Client: The target is a PDEase domain-containing protein from Peronosporaceae.

Target sequence: MSVHSQVRNLITDMVLATDNSVHSAYLGKLENLVLRATEEGWKVDPDDDRLVLQMALHAADVSNPTKSLRTYLIWAERIKQEFYQQGDKERELMLPVSVGYDREQPIPLEKMQAGFIIGIVRPLFLSLSLLPTARLGHCMAQLDANLTHWQNEINRNQSPSPPKSAASANEAASVIAVEST

Starting minibinder: GFLDFLKDAGKKEVKDEFDLDDDEFDEKKDDVDDIVDFLGTYMSRIYDHIKDNIDDDDDDDDDDDEEEELKELLLEVFLFAVLKVFEMFTPD

Here is the predicted structure of the unmutated complex.
């Protein structure tokens, strides 16, 4: 295999790892890598090295919740508006509007973001933080502070619901397309 | 070696891409050092693995040209990853 083909495969694999549909599978691989390294020591393995780079890029794509609260809140509001714009397009196309994308049936931002952190962001950043050269302590500390902010918002609004994971919310977005008539 | 080259290139790329003056870069230097150390370590190991496959090829002098092409291509991937990951640490 040529050098150019091997590098192109690396780029392709890194892009594919950022797709939400494969998040759980790749996180599972990373968790297994960390477990093996803990039990057997770190071994040089090109598949493991590629996985680490893939998951570092994925973490960057979902890193808004690790930013200062002020910066994170700006991005959370913008993401919410992008979801509502996509839901408006689904409505215009006579498609079922995805859960969380419907401005007429909004999920409270604090619940959506707390679920996203608990279900997707924190498990990923935690696993990466256990790698020998990763120094994500500041990111983890800020992420936990931001999660506390959302949990306080949930409690202030006196919802009796338990927190939901963002993975469950993402899955529900595709399933809620139940015909109503 | 290649790791040190990647780390120096990554630091320069962050400073240039975000138009950071010396004071702004100094404020972010620890984060930039952490990022280039982390990503550079794994990219350097990938380079070594691919390079060993070149060395297993046959009997011509193309190995030096292929190795240099490999370094150039991996540098581009590395710099892209550095900029993406650095955004995790950027404030507003």
């Amino acid at each position: 295999m040529s050098v150019h083909s091997q590098v192109r495969n690396l780029i392709t694999d890194m892009v594919l790892a950022t797709d939400n549909s494969v998040h759980s599978a790749y996180l599972g691989k990373l968790e297994n890598l960390v477990l093996r390294a803990t039990e057997e020591g770190w071994k040089v393995d090109p598949d493991d090295d590629r996985l680490v780079l893939q998951m570092a890029l994925h973490a960057a794509d979902v890193s808004n919740p690790t930013k200062s609260l002020r910066t994170y809140l700006i991005w959370a509001e913008r993401i919410k508006q992008e979801f509502y714009q996509q839901g408006d397009k689904e409505r215009e196309l006579m498609l079922p509007v995805s859960v969380g994308y419907d401005r007429e049936q909004p999920i409270p931002l604090e619940k959506m973001q707390a679920g996203f952190i608990i279900g997707i962001v924190r498990p990923l950043f935690l696993s990466l933080s256990l790698l020998p050269t990763a120094r994500l302590g500041h990111c983890m500390a800020q992420l936990d502070a931001n999660l506390t902010h959302w949990q306080n918002e949930i409690n202030r609004n006196q919802s009796p619901s338990p927190p939901k994971s963002a993975a469950s919310a993402n899955e529900a977005a595709s399933v809620i397309a139940v015909e109503s008539t | 070696g290649f790791l040190d080259f990647l780390k120096d290139a990554g630091k320069k790329e962050v400073k240039d891409e975000f138009d950071l003056d010396d004071d702004e870069f100094d404020e972010k230097k620890d984060d930039v050092d952490d990022i280039v150390d982390f990503l550079g370590t794994y990219m350097s190991r990938i380079y070594d693995h691919i390079k060993d496959n070149i060395d297993d090829d046959d009997d011509d002098d193309d190995d030096d040209d292929e190795e240099e092409e490999l370094k150039e291509l991996l540098l581009e991937v590395f710099l892209f990853a550095v900029l993406k990951v650095f955004e995790m640490f950027t404030p507003d």

Consultant: Every structure and binding outcome here is a computational prediction, and none comes from an assay.

Client: How does binding shift, if at all, with p.His49Asp and p.Lys84Ile in the binder?

Consultant: It is predicted to shift downward. Binder position 49 still meets target Pro46, but Ile84, while staying against target Leu57, cannot form lysine's salt bridge to target Asp61. That loss may contribute, as may binder Phe89 leaving target Cys139. The starting design remains the parent, the best design so far.

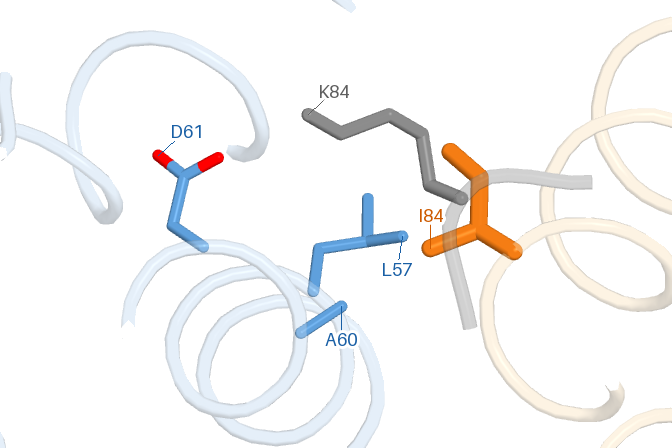
Binder p.Lys84Ile near target Leu57 and Asp61, with the old side chain gray, the new one orange and target residues blue. In every panel, a dashed line is a polar contact in that particular model; the text goes by what most predictions agree on, which may be fewer bonds.

Client: Are p.Phe38Leu, p.Tyr42Lys, p.Leu74Ile and p.Lys84Gln a gain-of-affinity combination?

Consultant: No, predicted affinity falls. Binder Phe38 nestles among target Val52, Leu131, Thr133 and Ala134, whereas the smaller leucine reaches only Val52. Binder Lys42 gains a salt bridge to target Asp49, but Gln84 gives up the one to Asp61. Thinner packing plausibly outweighs the gains.

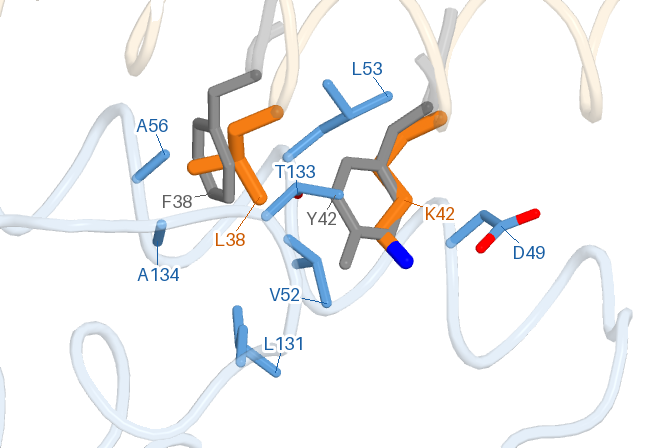
Binder p.Tyr42Lys and p.Phe38Leu near target Asp49, Val52 and Leu131.

Client: How does the variant with p.Phe38Tyr, p.Leu39Phe and p.Met88Lys fare against the parent?

Consultant: It fares far worse in the prediction, with no reliable placement on the target. The parent's Met88 lies against target Ala60, Ser63 and Phe125. A charge may be unwelcome in that largely nonpolar spot, but there are no new contacts to judge by.

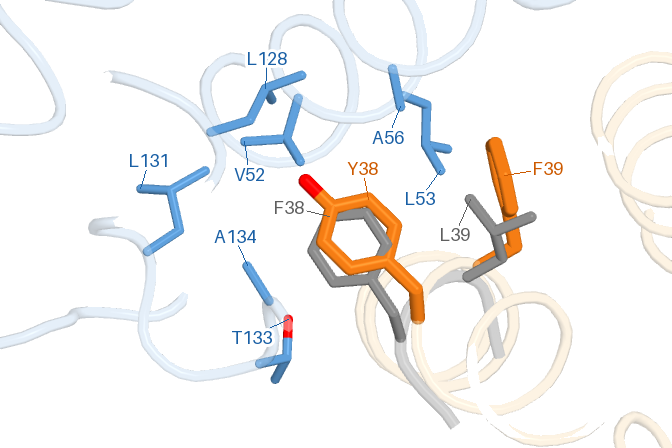
Binder p.Phe38Tyr and p.Leu39Phe with target Val52, Leu53 and Leu131.

Client: Which way does binding move with p.Tyr42Phe and p.Glu66Met?

Consultant: Predicted binding moves down. Binder Phe42 keeps tyrosine's contacts with target Asp49, Val52 and Leu53 and adds Trp42, while binder Met66 still touches target Val3. The contacts don't explain the decline.

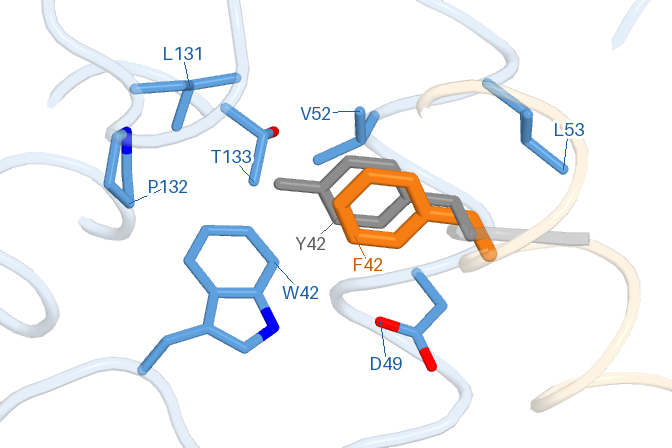
Binder p.Tyr42Phe near target Trp42, Asp49 and Val52.

Client: Does p.Tyr42Phe raise affinity when paired with p.His49Phe and p.Thr90Val?

Consultant: No, computed affinity drops sharply. Binder Phe42 sits as in the previous step, and Phe49 still meets target Pro46. However, the binder's loop position 90 loses its backbone hydrogen bond to target Lys67, and its Ile46 leaves target Leu10. Either loss could matter.

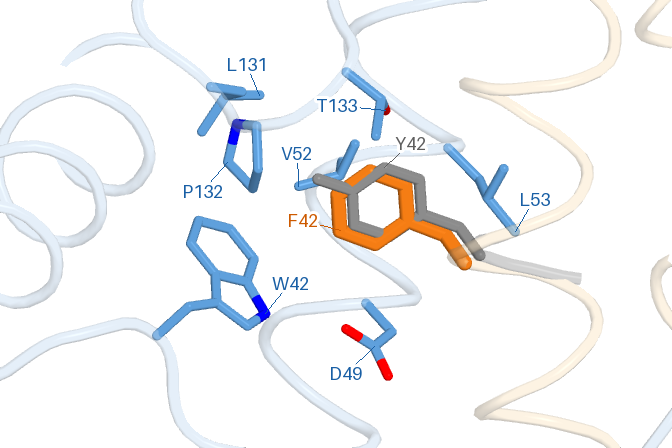
Binder p.Tyr42Phe beside target Trp42, Val52 and Leu53.

Client: How do p.Leu39Val, p.Leu70Ile, p.Lys84Leu and p.Val85Ile fare together?

Consultant: They are predicted to fare worse. Binder Ile85 gains packing against target Ala56 and Leu57, but Leu84 cannot pair with target Asp61, and binder Glu87 loses its backbone hydrogen bond to target Lys67. The added nonpolar contact apparently fails to compensate.

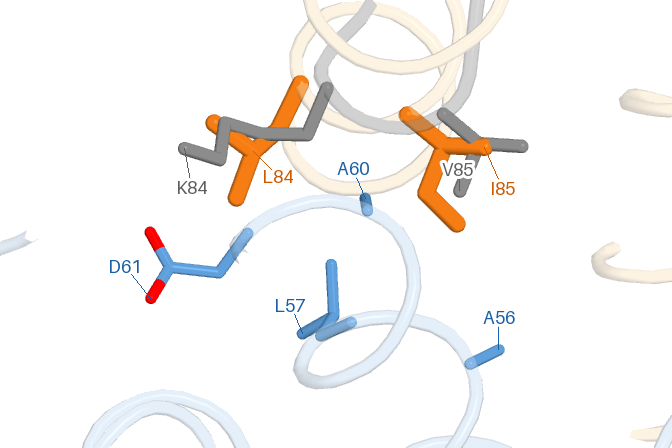
Binder p.Val85Ile and p.Lys84Leu near target Ala56, Leu57 and Asp61.

Client: Can you tell me how binding shifts with p.Lys28Tyr and p.Arg45Asn?

Consultant: It shifts upward in the prediction. On the binder's second helix, Asn45 stays against target Val44 and Asp49, replacing arginine's salt bridge to Asp49 with a hydrogen bond. Binder Tyr42 also gains a hydrogen bond to the backbone of target Pro132. A compact polar residue may fit better here, although binder Tyr28, with no lasting target contact, could help indirectly. Both substitutions enter the parent.

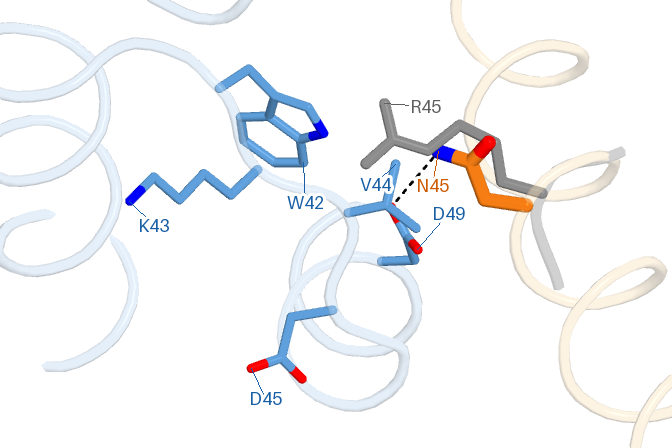
Binder p.Arg45Asn near target Val44 and Asp49.

Client: Is there an affinity gain from p.Asn45Asp, p.Ile46Leu, p.Leu70Asp and p.Phe80Val?

Consultant: No, modelled affinity is reduced. Binder Asp45 puts a negative charge beside target Asp49, and the small Val80 loses phenylalanine's contact with target Leu57. Repulsion and lost packing probably outweigh the new hydrogen bonds from binder Asp70 to target His4.

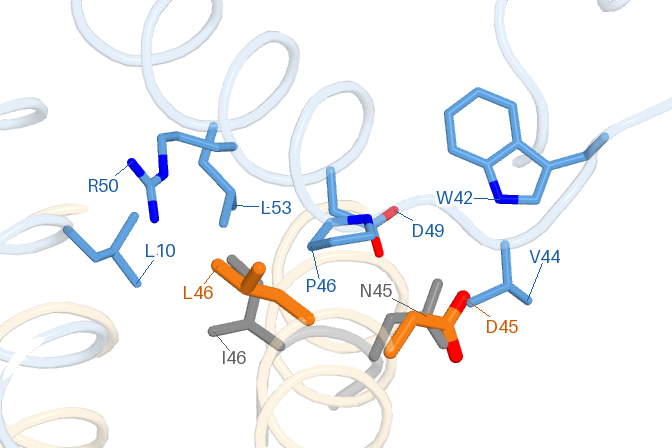
Binder p.Ile46Leu and p.Asn45Asp near target Leu10, Pro46 and Asp49.

Client: How does a binder with p.Asn45Ile, p.Lys84Met, p.Glu87Asp and p.Phe89Glu compare with the parent?

Consultant: It is predicted to do far worse, and its bound position is uncertain. Isoleucine cannot supply binder Asn45's side-chain hydrogen bond to target Asp49, methionine removes the charge that pairs with target Asp61, and glutamate replaces a ring resting on target Cys139. Their effects cannot be separated.

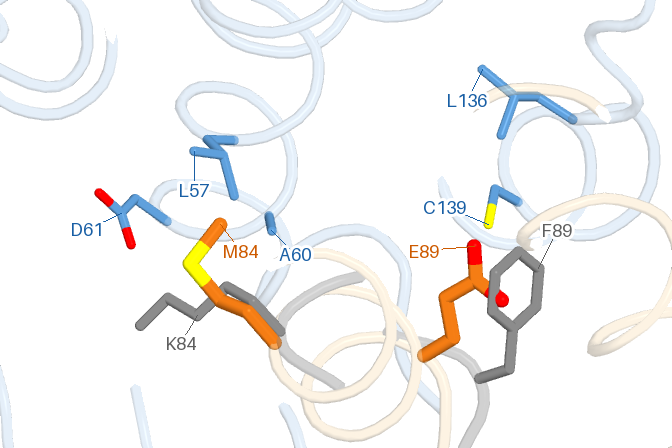
Binder p.Phe89Glu and p.Lys84Met, overlaid on the parent's pose, near target Asp61 and Cys139.

Client: What shift in binding comes with p.Ile46Arg and p.Phe89Met?

Consultant: A large downward one is predicted. Binder Ile46 touches target Leu10 and Asp49. Arginine instead hydrogen-bonds to the backbone of target Pro46 and brings its charge close to target Arg50, a likely repulsion. Binder Met89 only grazes the area around target Cys139, where phenylalanine makes firmer contact.

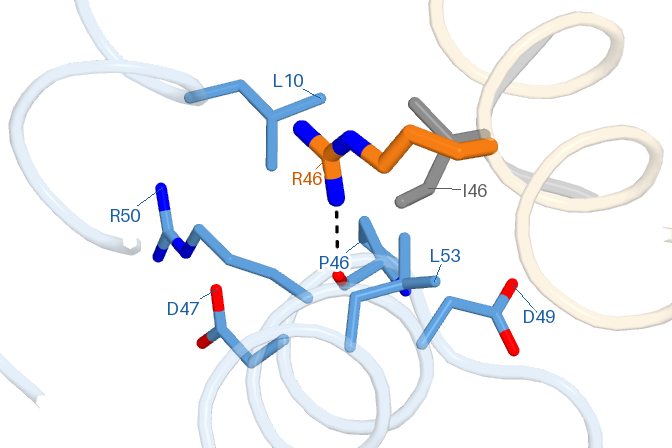
Binder p.Ile46Arg near target Leu10, Pro46 and Arg50.

Client: Do p.Asp37Glu, p.Ile46Thr and p.Pro91Ile improve affinity?

Consultant: No, they lower predicted affinity. Binder Glu37 reaches target Thr133, and Ile91 adds a backbone hydrogen bond to target Lys67, but binder Thr46 merely brushes target Leu10, Asp49 and Leu53. Threonine may be too small and polar to replace isoleucine there.

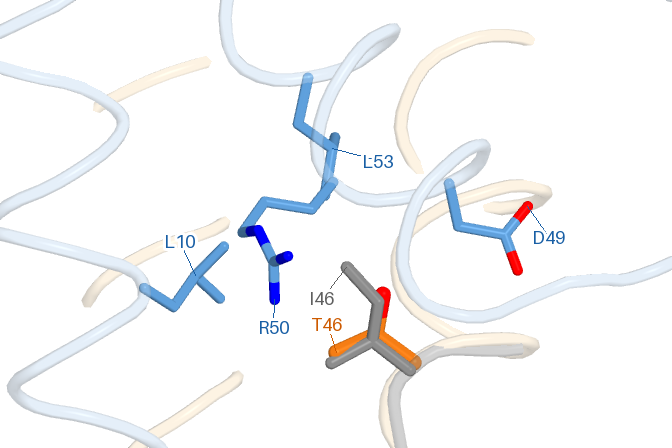
Binder p.Ile46Thr near target Leu10, Asp49 and Leu53.

Client: How do p.Met43Phe, p.His49Ile and p.Thr90Gln fare?

Consultant: Far worse than the parent, by the prediction. Binder Phe43 keeps target Leu53 but loses Leu10. Nearby, binder Asn45 and Ile46 lose packing against target Asp49, and Tyr42 loses its bond to target Pro132. A rigid ring replacing flexible methionine might unsettle this stretch of helix, though the step doesn't isolate it.

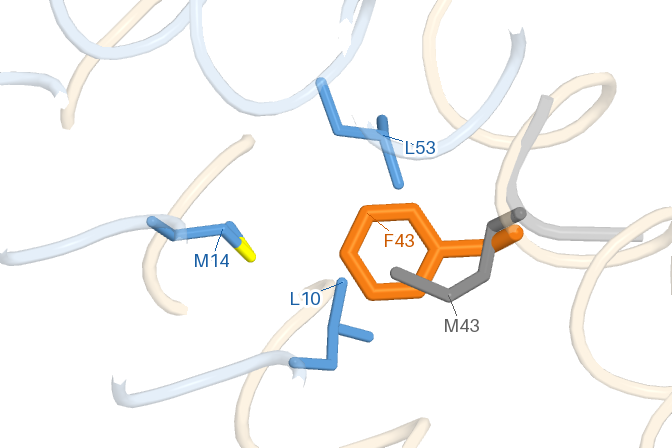
Binder p.Met43Phe near target Leu10, Met14 and Leu53.

Client: Does binding shift with p.Phe38Met and p.Met88Asp?

Consultant: Computed binding shifts steeply downward. Binder Met38 loses the ring's contacts and only skims target Ala56. Binder Asp88 makes a backbone hydrogen bond to target Lys67, but gives up target Ala60, Ser63 and Phe125 and sits near the like-charged Asp61. Two hydrophobic anchors seem to go at once.

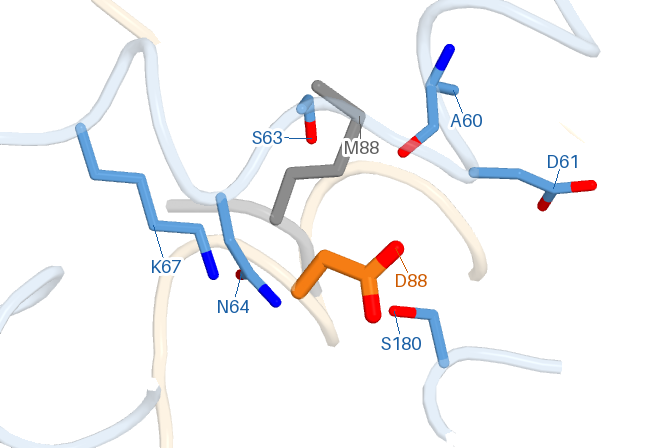
Binder p.Met88Asp, with the parent overlaid on the new pose, near target Ala60, Asp61 and Lys67.

Client: Are p.Asp37Glu, p.Ala81Leu and p.Thr90Val gain-of-affinity substitutions?

Consultant: Together, yes, predicted affinity improves. On the binder's third helix, Ala81 hardly reaches target Leu57, whereas leucine contacts Met14, Leu53 and Leu57, plausibly filling a hydrophobic gap. Binder Val90 makes a backbone hydrogen bond to target Lys67, and Glu37 has no stable partner. The gain comes even though binder Lys84 loses its salt bridge. All three substitutions are carried forward.

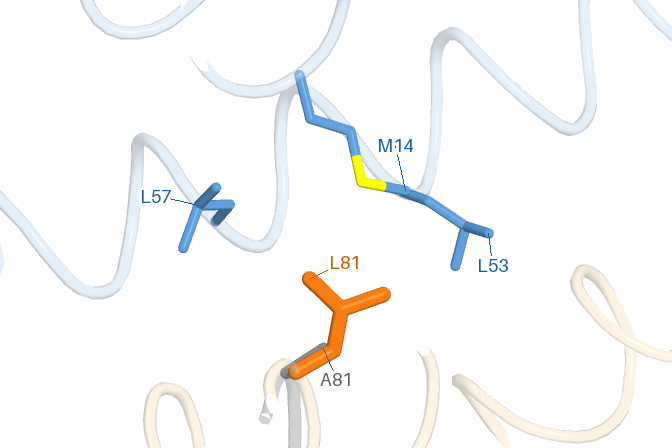
Binder p.Ala81Leu near target Met14, Leu53 and Leu57.

Client: How do p.Leu73Tyr, p.Leu81Phe and p.Val90Gln fare against that parent?

Consultant: They are expected to fare worse. Binder Phe81 touches the same target residues as leucine, and Tyr73 adds a hydrogen bond to target His4. Yet binder Leu74 and Val77 lose target Val7 and Met14 respectively, suggesting that the larger rings hold their neighbours away.

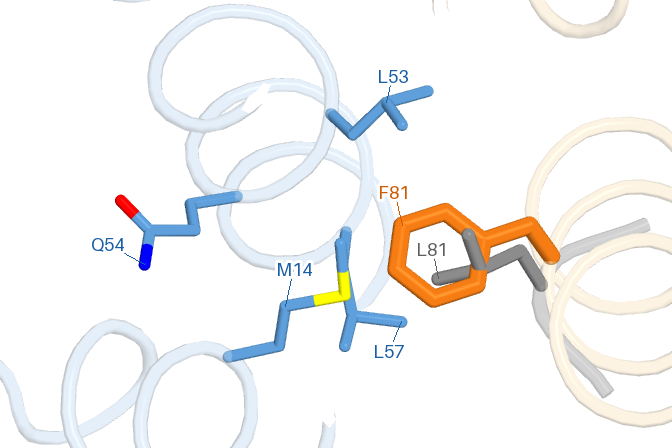
Binder p.Leu81Phe near target Met14, Leu53 and Leu57.

Client: Where does binding go with p.Leu81Asn, p.Lys84Ile and p.Met88Tyr?

Consultant: It goes far down in the prediction. The binder's polar Asn81 scarcely meets target Met14 and Leu57, while Ile84 retains Leu57. Binder Tyr88 makes backbone hydrogen bonds to target Ser63 and Lys67 but loses Phe125. Poorer hydrophobic packing at both 81 and 88 is a reasonable explanation.

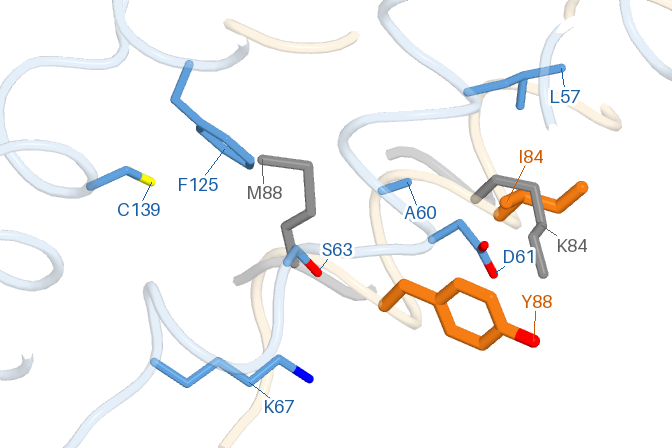
Binder p.Met88Tyr and p.Lys84Ile near target Leu57, Ser63 and Phe125.

Client: Does affinity rise with p.Phe38Tyr and p.Ile50Val?

Consultant: No, modelled affinity declines. Binder Tyr38 keeps target Val52, Thr133 and Ala134 but loses Leu131, so the added hydroxyl may suit this patch poorly. Binder Val50 still touches target Gln6, though its smaller size could also count.

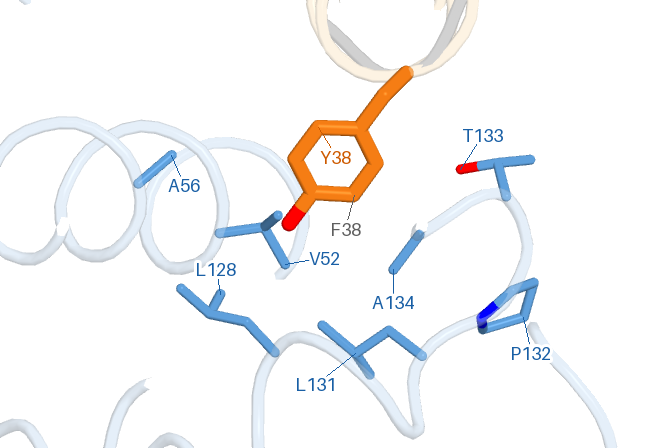
Binder p.Phe38Tyr near target Val52, Leu131 and Ala134.

Client: Could you describe how p.Asp26Glu, p.Asp55Glu, p.Glu87Pro and p.Phe89Tyr fare?

Consultant: They are predicted to fare better. Binder Tyr89 trades phenylalanine's contact with target Cys139 for Ala134 and Leu136, and hydrogen-bonds to the Ala134 backbone. Binder Pro87 preserves the backbone bond to target Lys67, while Glu26 and Glu55 make no persistent target contact. A ring that both packs and hydrogen-bonds may explain the gain, but it is not tested alone. All four join the parent.

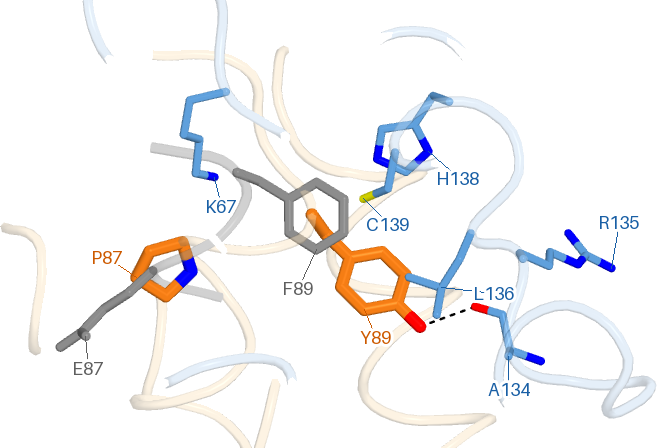
Binder p.Phe89Tyr and p.Glu87Pro near target Lys67, Ala134 and Leu136.

Client: Which design is best overall?

Consultant: That one, which has a confidently modelled interface and is predicted to bind far better than the start. It carries p.Asp26Glu, p.Lys28Tyr, p.Asp37Glu, p.Arg45Asn, p.Asp55Glu, p.Ala81Leu, p.Glu87Pro, p.Phe89Tyr and p.Thr90Val.

Final sequence: GFLDFLKDAGKKEVKDEFDLDDDEFEEYKDDVDDIVEFLGTYMSNIYDHIKDNIEDDDDDDDDDDEEEELKELLLEVFLFLVLKVFPMYVPD

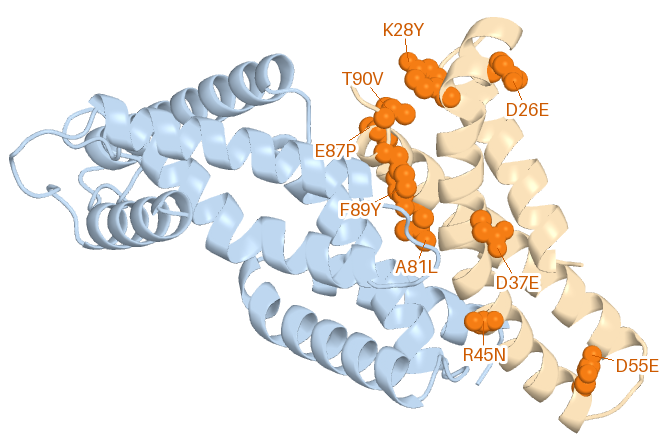
The final complex, with the target pale blue, the binder pale orange and side chains that differ from the start as orange spheres.

Client: What does this target want from a binder?

Consultant: The predictions favor two helices presenting well-fitted hydrophobic side chains, although each preference is inferred from substitutions made in groups. On the binder's second helix, they favor Phe38 against target Val52 and Leu131, Tyr42 and Met43 against target Leu53, and Ile46 beside target Asp49. On the third, they favor a medium-sized aliphatic residue, Leu81, against target Met14, Leu53 and Leu57, and flexible, nonpolar Met88 against target Ala60 and Phe125.

Around that core, they favor hydrogen bonds from the binder's neutral Asn45 to target Asp49, from its Tyr89 to the backbone of target Ala134, and from its backbone at 87 and 90 to target Lys67. Every step replacing binder His49 or Lys84 does worse, though the Lys84 salt bridge itself appears dispensable.

They disfavor like charges facing each other, as with aspartate at binder position 45 or 88 and arginine at 46. They also disfavor shrinking binder Phe38 or putting polar residues at the hydrophobic anchors, and an extra hydrogen bond seldom seems to repay lost packing.